Mutating a minibinder against a ChrR-like cupin

The target, a ChrR-like cupin domain-containing protein from Pseudomonadota: MVALTALLALPSSAGDGSAPEGFVEVPAHAVQWRPHPAVKGAEYAILLGRPDEAQPLVVRIKFPPRARVPPHTHLDARSYTVLAGQWQLGFGREFDTTRLITYEAGSFYRLPAGTPHFQMSGDAGAIIQIESMGPTGTRFFEQ

The starting minibinder, 80 residues long: MKFNKNMTKKEIIELAIELLEEKDYEALGVELIEEQRKNFIEYLEEAKKEIEESDEEDEDLEDYGIYPKDGGTLKLPPFF

Predicted structure:
Amino acid sequence: MVALTALLALPSSAGDGSAPEGFVEVPAHAVQWRPHPAVKGAEYAILLGRPDEAQPLVVRIKFPPRARVPPHTHLDARSYTVLAGQWQLGFGREFDTTRLITYEAGSFYRLPAGTPHFQMSGDAGAIIQIESMGPTGTRFFEQ
Amino acid sequence: MKFNKNMTKKEIIELAIELLEEKDYEALGVELIEEQRKNFIEYLEEAKKEIEESDEEDEDLEDYGIYPKDGGTLKLPPFF
């Protein structure tokens, strides 16, 4: 008989100076950017979680200048933080630059699940962080 | 054709390409516009060539934007 609860070695608390179990860090220089397979010139990095799992998900996306994201919806509600450049958001099922709202670095917004929207990066591109509870889903509208 | 745990990384990439070509978005967990779909297929074809020309067996499928779910569908990277 094996007592697999030998994991009775509880993690040490942060009070002794060591990182607690479950601590996750990604220093800025350690972000692992990967090419985005569907959007030329964009890169992404997953900092926490996986898109297919029901757990917290933290993703960063780096956009080239003036990248357009056509109208779409998400299965999951999402929080967005603009980390660099400018990020633009519009609502609806048809892309329309006259309805884009521009967000500077430091801006935050949260989209409810199922909200039709479209986006565009600014002249210097953008870096955004997206946070949600997975699993994720995205559906673009046919143009 | 569904993902199973006995497939090689190359076979899983080939399945992902097939699903994209067939527009089987339910199996992929995402619906793409034509430009995105074509870009993804092109990307995966290049990844398949890279794997065929290398002896690397330790490449994570996540490096190519594929997140297989045990006994089920494939997932694509989270977006926008």

The site is a pocket formed mostly by the target's strands, with hydrophobic I61, F63 and W87 alongside polar H74, R78, Y80 and Q119. The binder's tail, P77 to F80, reaches into it. Outside, binder E31 pairs backbone to backbone with target T138 and F140, the binder's second helix rests on the target's P37–K40 loop, and its short strands lie against target P51 and D52.

All the structures and binding changes here are computed, and none is measured. Each mutant is built on the working design, the best sequence up to that point.

1. The predicted affinity of the E42K, K69R, L76D mutant comes out behind that of the starting design. Binder E42 forms a salt bridge with target K40, while K69 and L76 only graze target D52 and P51. The mutant cannot be placed reliably. A lysine facing K40 could be repulsive, but the mutations are not separated, and none is kept.

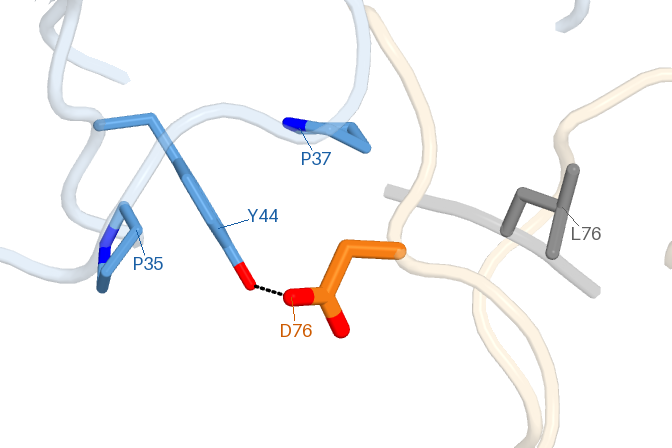
Binder L76D near target P35, P37 and Y44, with the old side chain gray, the new one orange and target residues blue. Throughout, dashed lines are the polar contacts of just the one model drawn; the discussion ignores those that don't recur across predictions.

2. Against the target, E31M with Y67F is predicted to make a worse binder. Methionine cannot form E31's salt bridge to target R139, and phenylalanine lacks the hydroxyl with which Y67 can hydrogen-bond to target Y44. Either loss might matter, but the modelled complex is too uncertain to say. Both are dropped.

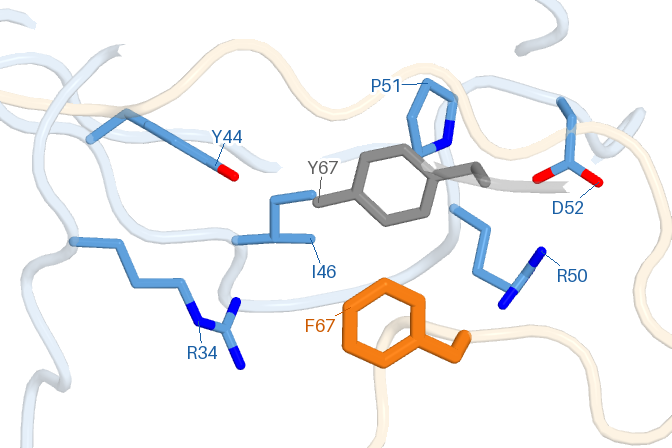
Y67F, laid onto the earlier design's pose, beside target Y44, I46 and P51.

3. In the F79H mutant, the computed interaction with the target is roughly preserved. Histidine gives up the phenylalanine's packing against target H36 and A38 but holds the backbone hydrogen bond to target R78. Elsewhere, binder E31 loses its backbone bond to target F140. A flat, more polar ring seems tolerable in this setting, but with no gain, F79 stays.

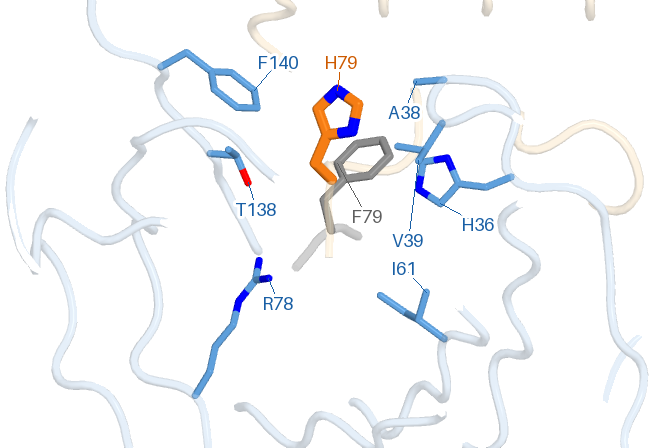
F79H among target H36, A38, R78 and F140.

4. E31V, placed in the working design, shifts predicted binding unfavorably. Glutamate pairs its backbone with target T138 and F140 and bridges to R139, though it also sits near the like-charged E142. Valine removes the charge, but no dependable pose emerges to show whether that is the cause. E31 stays.

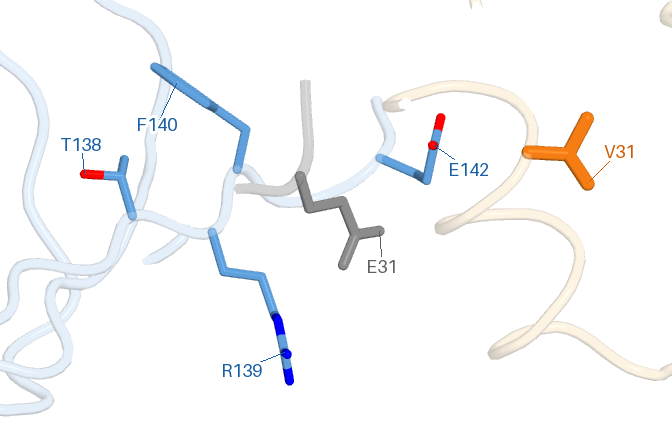
E31V, laid onto the earlier design's pose, with target T138, R139, F140 and E142.

5. Should the binder carry N39I and F79M, its affinity is expected to fall. Binder N39 hydrogen-bonds to the backbone of target A38, and F79 lies against target H36 and A38. The mutant, whose placement is uncertain, removes both an amide and a ring from beside this loop, so neither can be singled out. It is set aside.

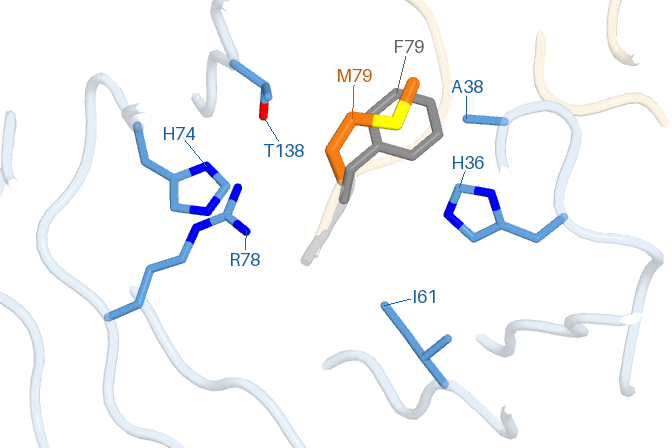
F79M with target H36, A38, H74 and R78.

6. Swapped into the working design, F79R impairs modelled binding. The phenylalanine's contacts with target H36 and A38 give way to a poorly defined complex. Since the backbone here bonds to target R78, a long cationic side chain plausibly suits the spot less well than phenylalanine or histidine. F79 is retained.

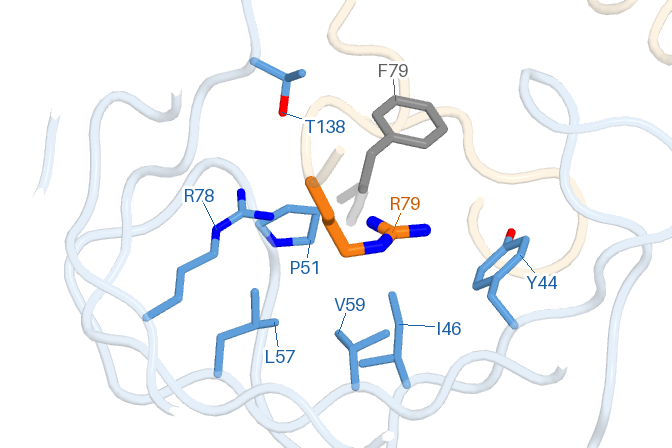
F79R with target Y44, I46, V59 and R78.

7. Set against the working design, the E31Y, Y43F mutant comes out ahead in predicted affinity. Y31 keeps the backbone pairing with target T138 and F140 and still leans on R139, shedding both the salt bridge and the like-charge approach to E142. On the binder's helix, F43 adds target P35 to the existing contact with P37. Either mutation could be responsible, and both are carried forward.

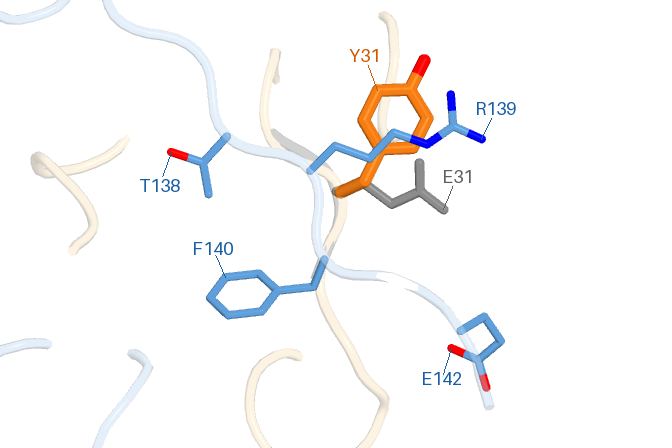
E31Y alongside target T138, R139, F140 and E142.

8. Together, G29D, Q36F and K75M make for a far worse binder in the prediction. Beforehand, G29 just brushes target G137 and T138, Q36 sits against target A38 and F140, and K75 touches target D52. Replacing glycine may restrict the binder's loop, but without a trustworthy pose the contacts offer no explanation. None is adopted.

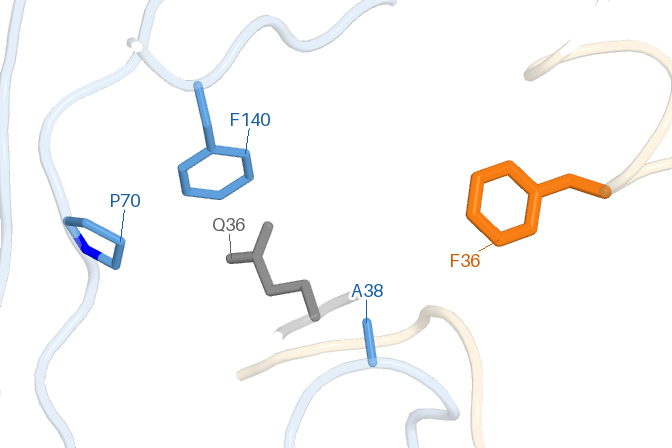
Q36F, laid onto the earlier design's pose, near target A38, P70 and F140.

9. In the Y31V, F79H mutant, the modelled interaction is greatly weakened. In the working design, Y31 rests on target R139, and F79 now touches target T138 and F140 as well as H36 and A38. The mutant has no well-defined pose. Disturbing both contacts with the same target strand may be too much, although F79H alone is neutral in the starting design. Both are discarded.

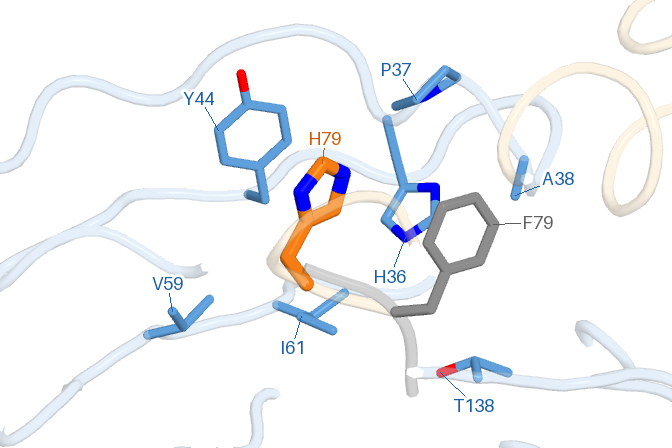
F79H with target H36, P37, A38 and T138.

10. Y31V and K75A, placed in the working design, shift computed binding favorably, and both are kept. V31 preserves the backbone pairing and the contact with target R139, A75 still touches target D52, and binder V30 slips off target T138. These contacts do not explain the gain. Valine also appears in mutants 4 and 9, so its effect probably depends on the surrounding sequence, or K75A outweighs it.

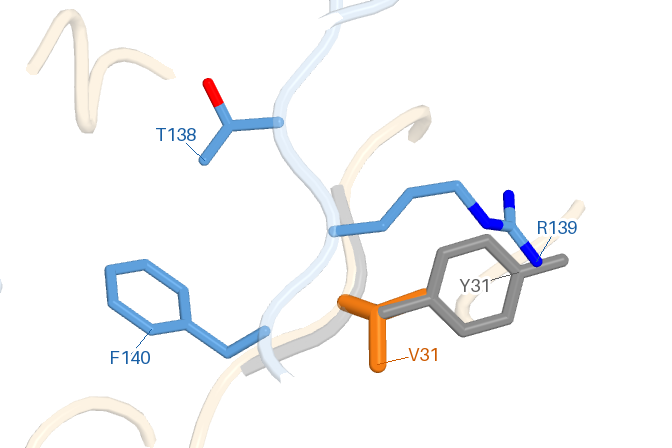
Y31V against target T138, R139 and F140.

11. Should the binder carry F80P, its affinity is predicted to rise. At the C terminus, proline retains contact with target V39, I61, F63 and V69, and trades H36 and F140 for W87. Its backbone keeps the hydrogen bonds to target H74, Y80 and Q119 and adds R78. A smaller residue probably lets the terminal carboxylate settle better among these polar groups. P80 joins the working design.

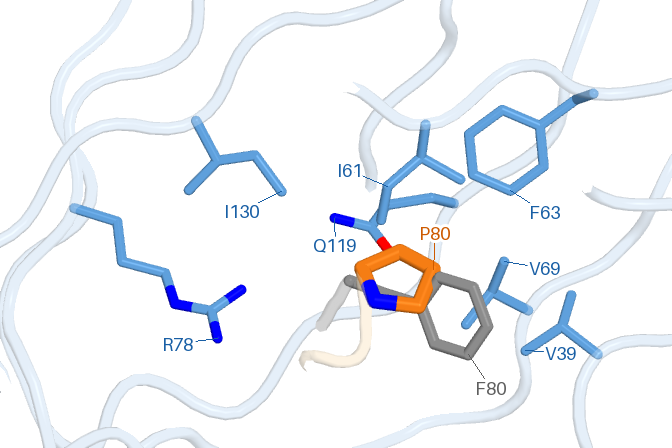
F80P among target V39, I61, F63, R78 and Q119.

12. Swapped into the working design, P68I boosts predicted binding and is kept. In the binder's first strand, proline's backbone bond to target R50 gives way to a glancing contact with D52. Elsewhere, binder V30, I33 and N39 gain packing against target T138, F140 and A38, respectively, while binder F40 and Y67 lose hydrogen bonds. The benefit looks indirect, perhaps because a less constrained strand lets the binder reseat.

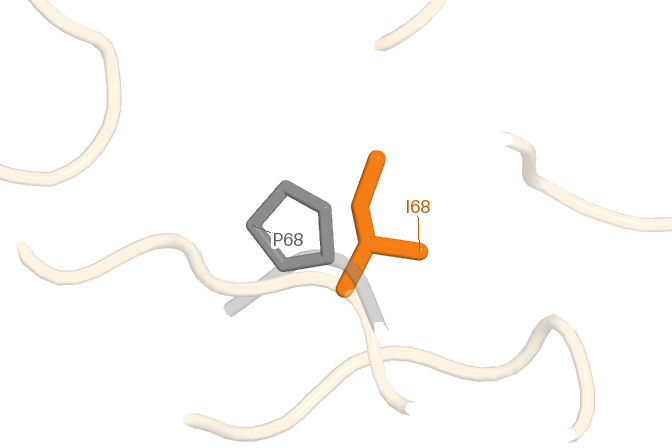
P68I, with the old binder laid onto the new pose and no target residue near enough to draw.

13. The computed affinity of the F40Y mutant comes out far behind the working design's. On the binder's helix, F40 covers target P37 and A38, whereas tyrosine reaches only P37. Binder G65 also loses its backbone bond to target Y44. The added hydroxyl is presumably hard to accommodate against this nonpolar patch, and F40 stays.

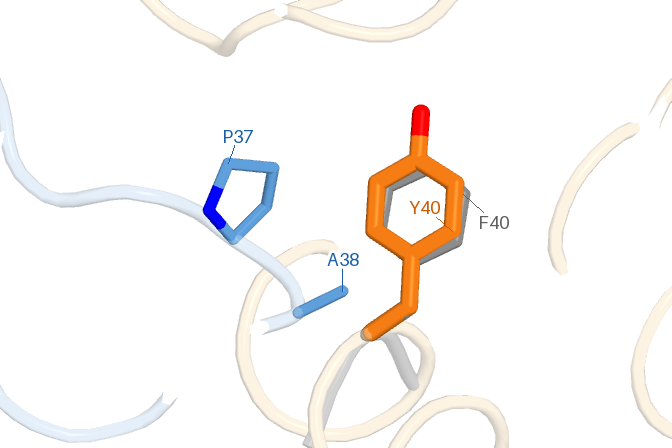
F40Y beside target P37 and A38.

14. V31G, F40I and Y67E are predicted to make a much worse binder. G31 no longer holds the pairing with target T138 and F140, I40 keeps target A38 but loses P37, and E67 abandons the tyrosine's contacts with target I46, R50, P51 and D52. Glycine's flexibility and the loss of either ring are all plausible causes. None of the mutations is kept.

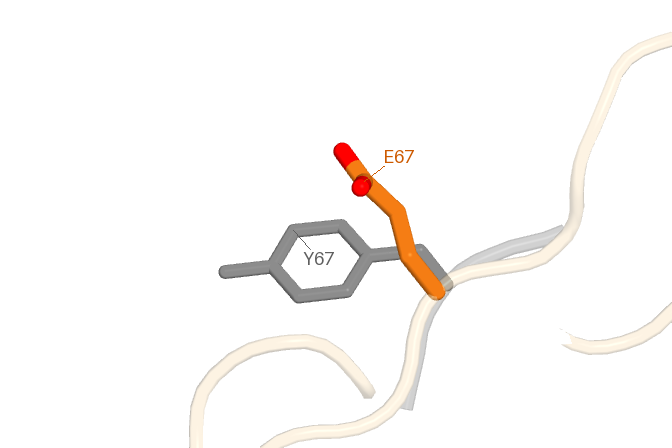
Y67E, with the old binder laid onto the new pose and no target residue within drawing range.

15. In the Q36F, A75I, P80F mutant, the predicted interaction is sharply weakened. F36 touches more of the target than glutamine does, adding A38, V39 and P70, while I75 loses target P51. F80 loses target I61, F63 and W87 and the backbone bonds to H74 and Q119. Poor seating of a bulky terminus would agree with mutant 11, though it is not isolated here. The working design stands.

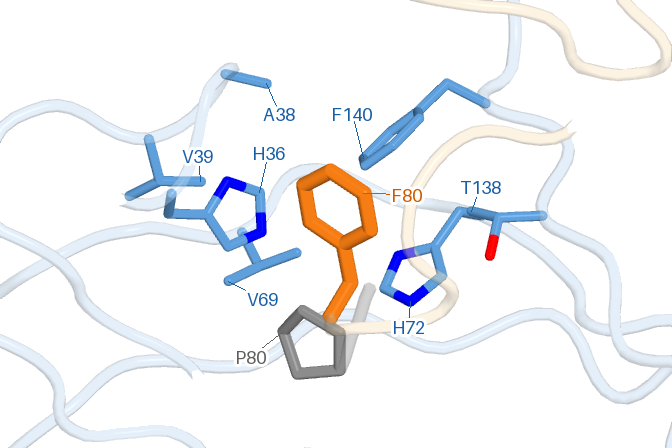
P80F with target H36, V39, H72 and F140.

16. Should the binder carry E62D and P77I, its affinity is expected to fall steeply. D62 maintains the salt bridge to target R50. I77 keeps target P37 and Y44 and adds I46, but loses the backbone bond to H36. That suggests proline helps shape the tail, although the shorter acid could also contribute. Neither is carried forward.

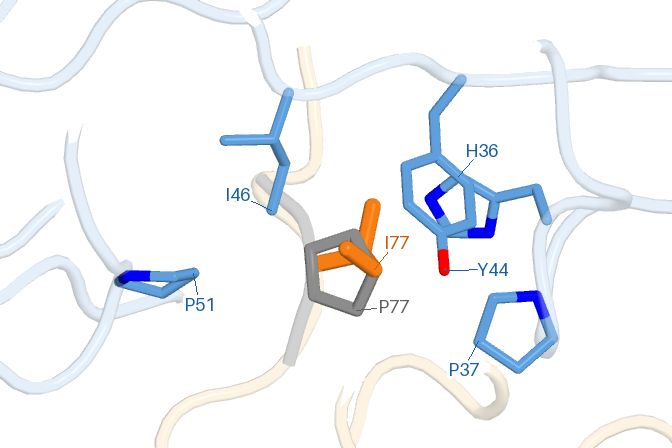
P77I near target H36, P37, Y44 and I46.

17. Swapped into the working design, V30I, N39Y and P80A boost modelled binding. I30 only skims target T138, where valine packs against it. Y39 gives up a hydrogen bond to the backbone of target A38 but spreads across the P37–K40 loop. A80 loses target I61 and V69, keeps F63 and W87, and adds H117 to its backbone partners. Wider loop coverage or a better seated terminus could explain the gain, and all are kept.

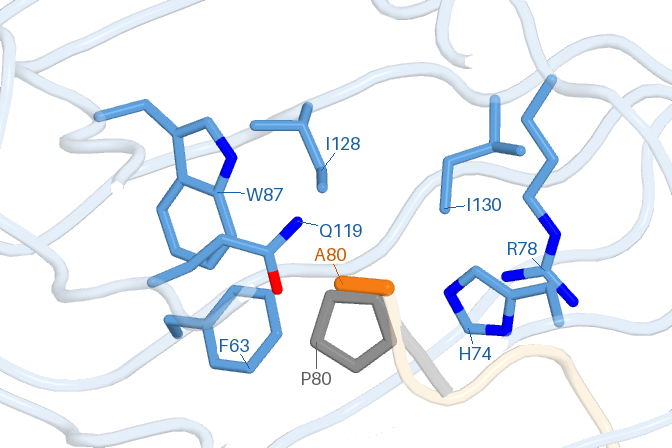
P80A among target F63, H74, W87 and Q119.

Mutant 17 is the best design overall, with a confidently modelled interface and far better predicted binding than the start: MKFNKNMTKKEIIELAIELLEEKDYEALGIVLIEEQRKYFIEFLEEAKKEIEESDEEDEDLEDYGIYIKDGGTLALPPFA

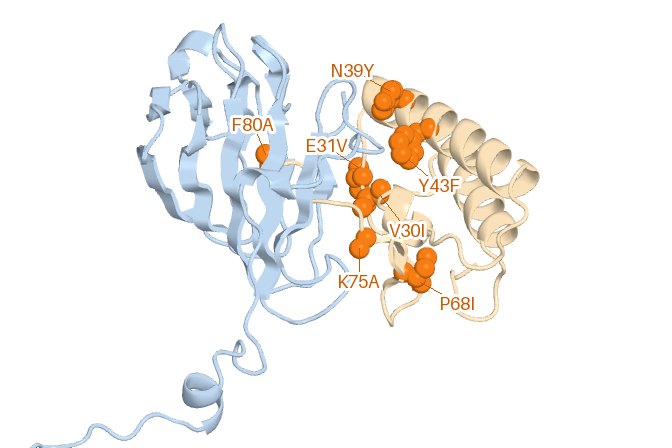
The final complex, with the target pale blue, the binder pale orange and side chains that differ from the start as orange spheres.

The predictions favor a binder that ends in a small residue, proline or alanine at 80, with its backbone hydrogen-bonded to target H74, Y80 and Q119. Phenylalanine there fares worse. Leading into the pocket, the favored tail keeps P77, P78 and F79 along target H36. Arginine at 79 is best avoided, and histidine offers no advantage.

Over the target's P37–K40 loop, the predictions favor aromatic side chains on the binder's helix. Phenylalanine at 40 has the clearest support, since even an added hydroxyl is very costly, whereas Y39 and F43 succeed only in combinations that leave their own shares unknown. Phenylalanine at 36 appears only in much poorer mutants, despite its extra contacts.

At binder position 31, backbone pairing with target T138 and F140 seems to matter more than a salt bridge. Tyrosine or valine can support it, depending on context, while the mutant containing glycine loses it. Near target R50–D52, the favored design keeps the ring of Y67, has isoleucine rather than proline at 68, and carries alanine at 75. Acidic side chains at binder 62 and 63 complete the interface, meeting target R50 and R34.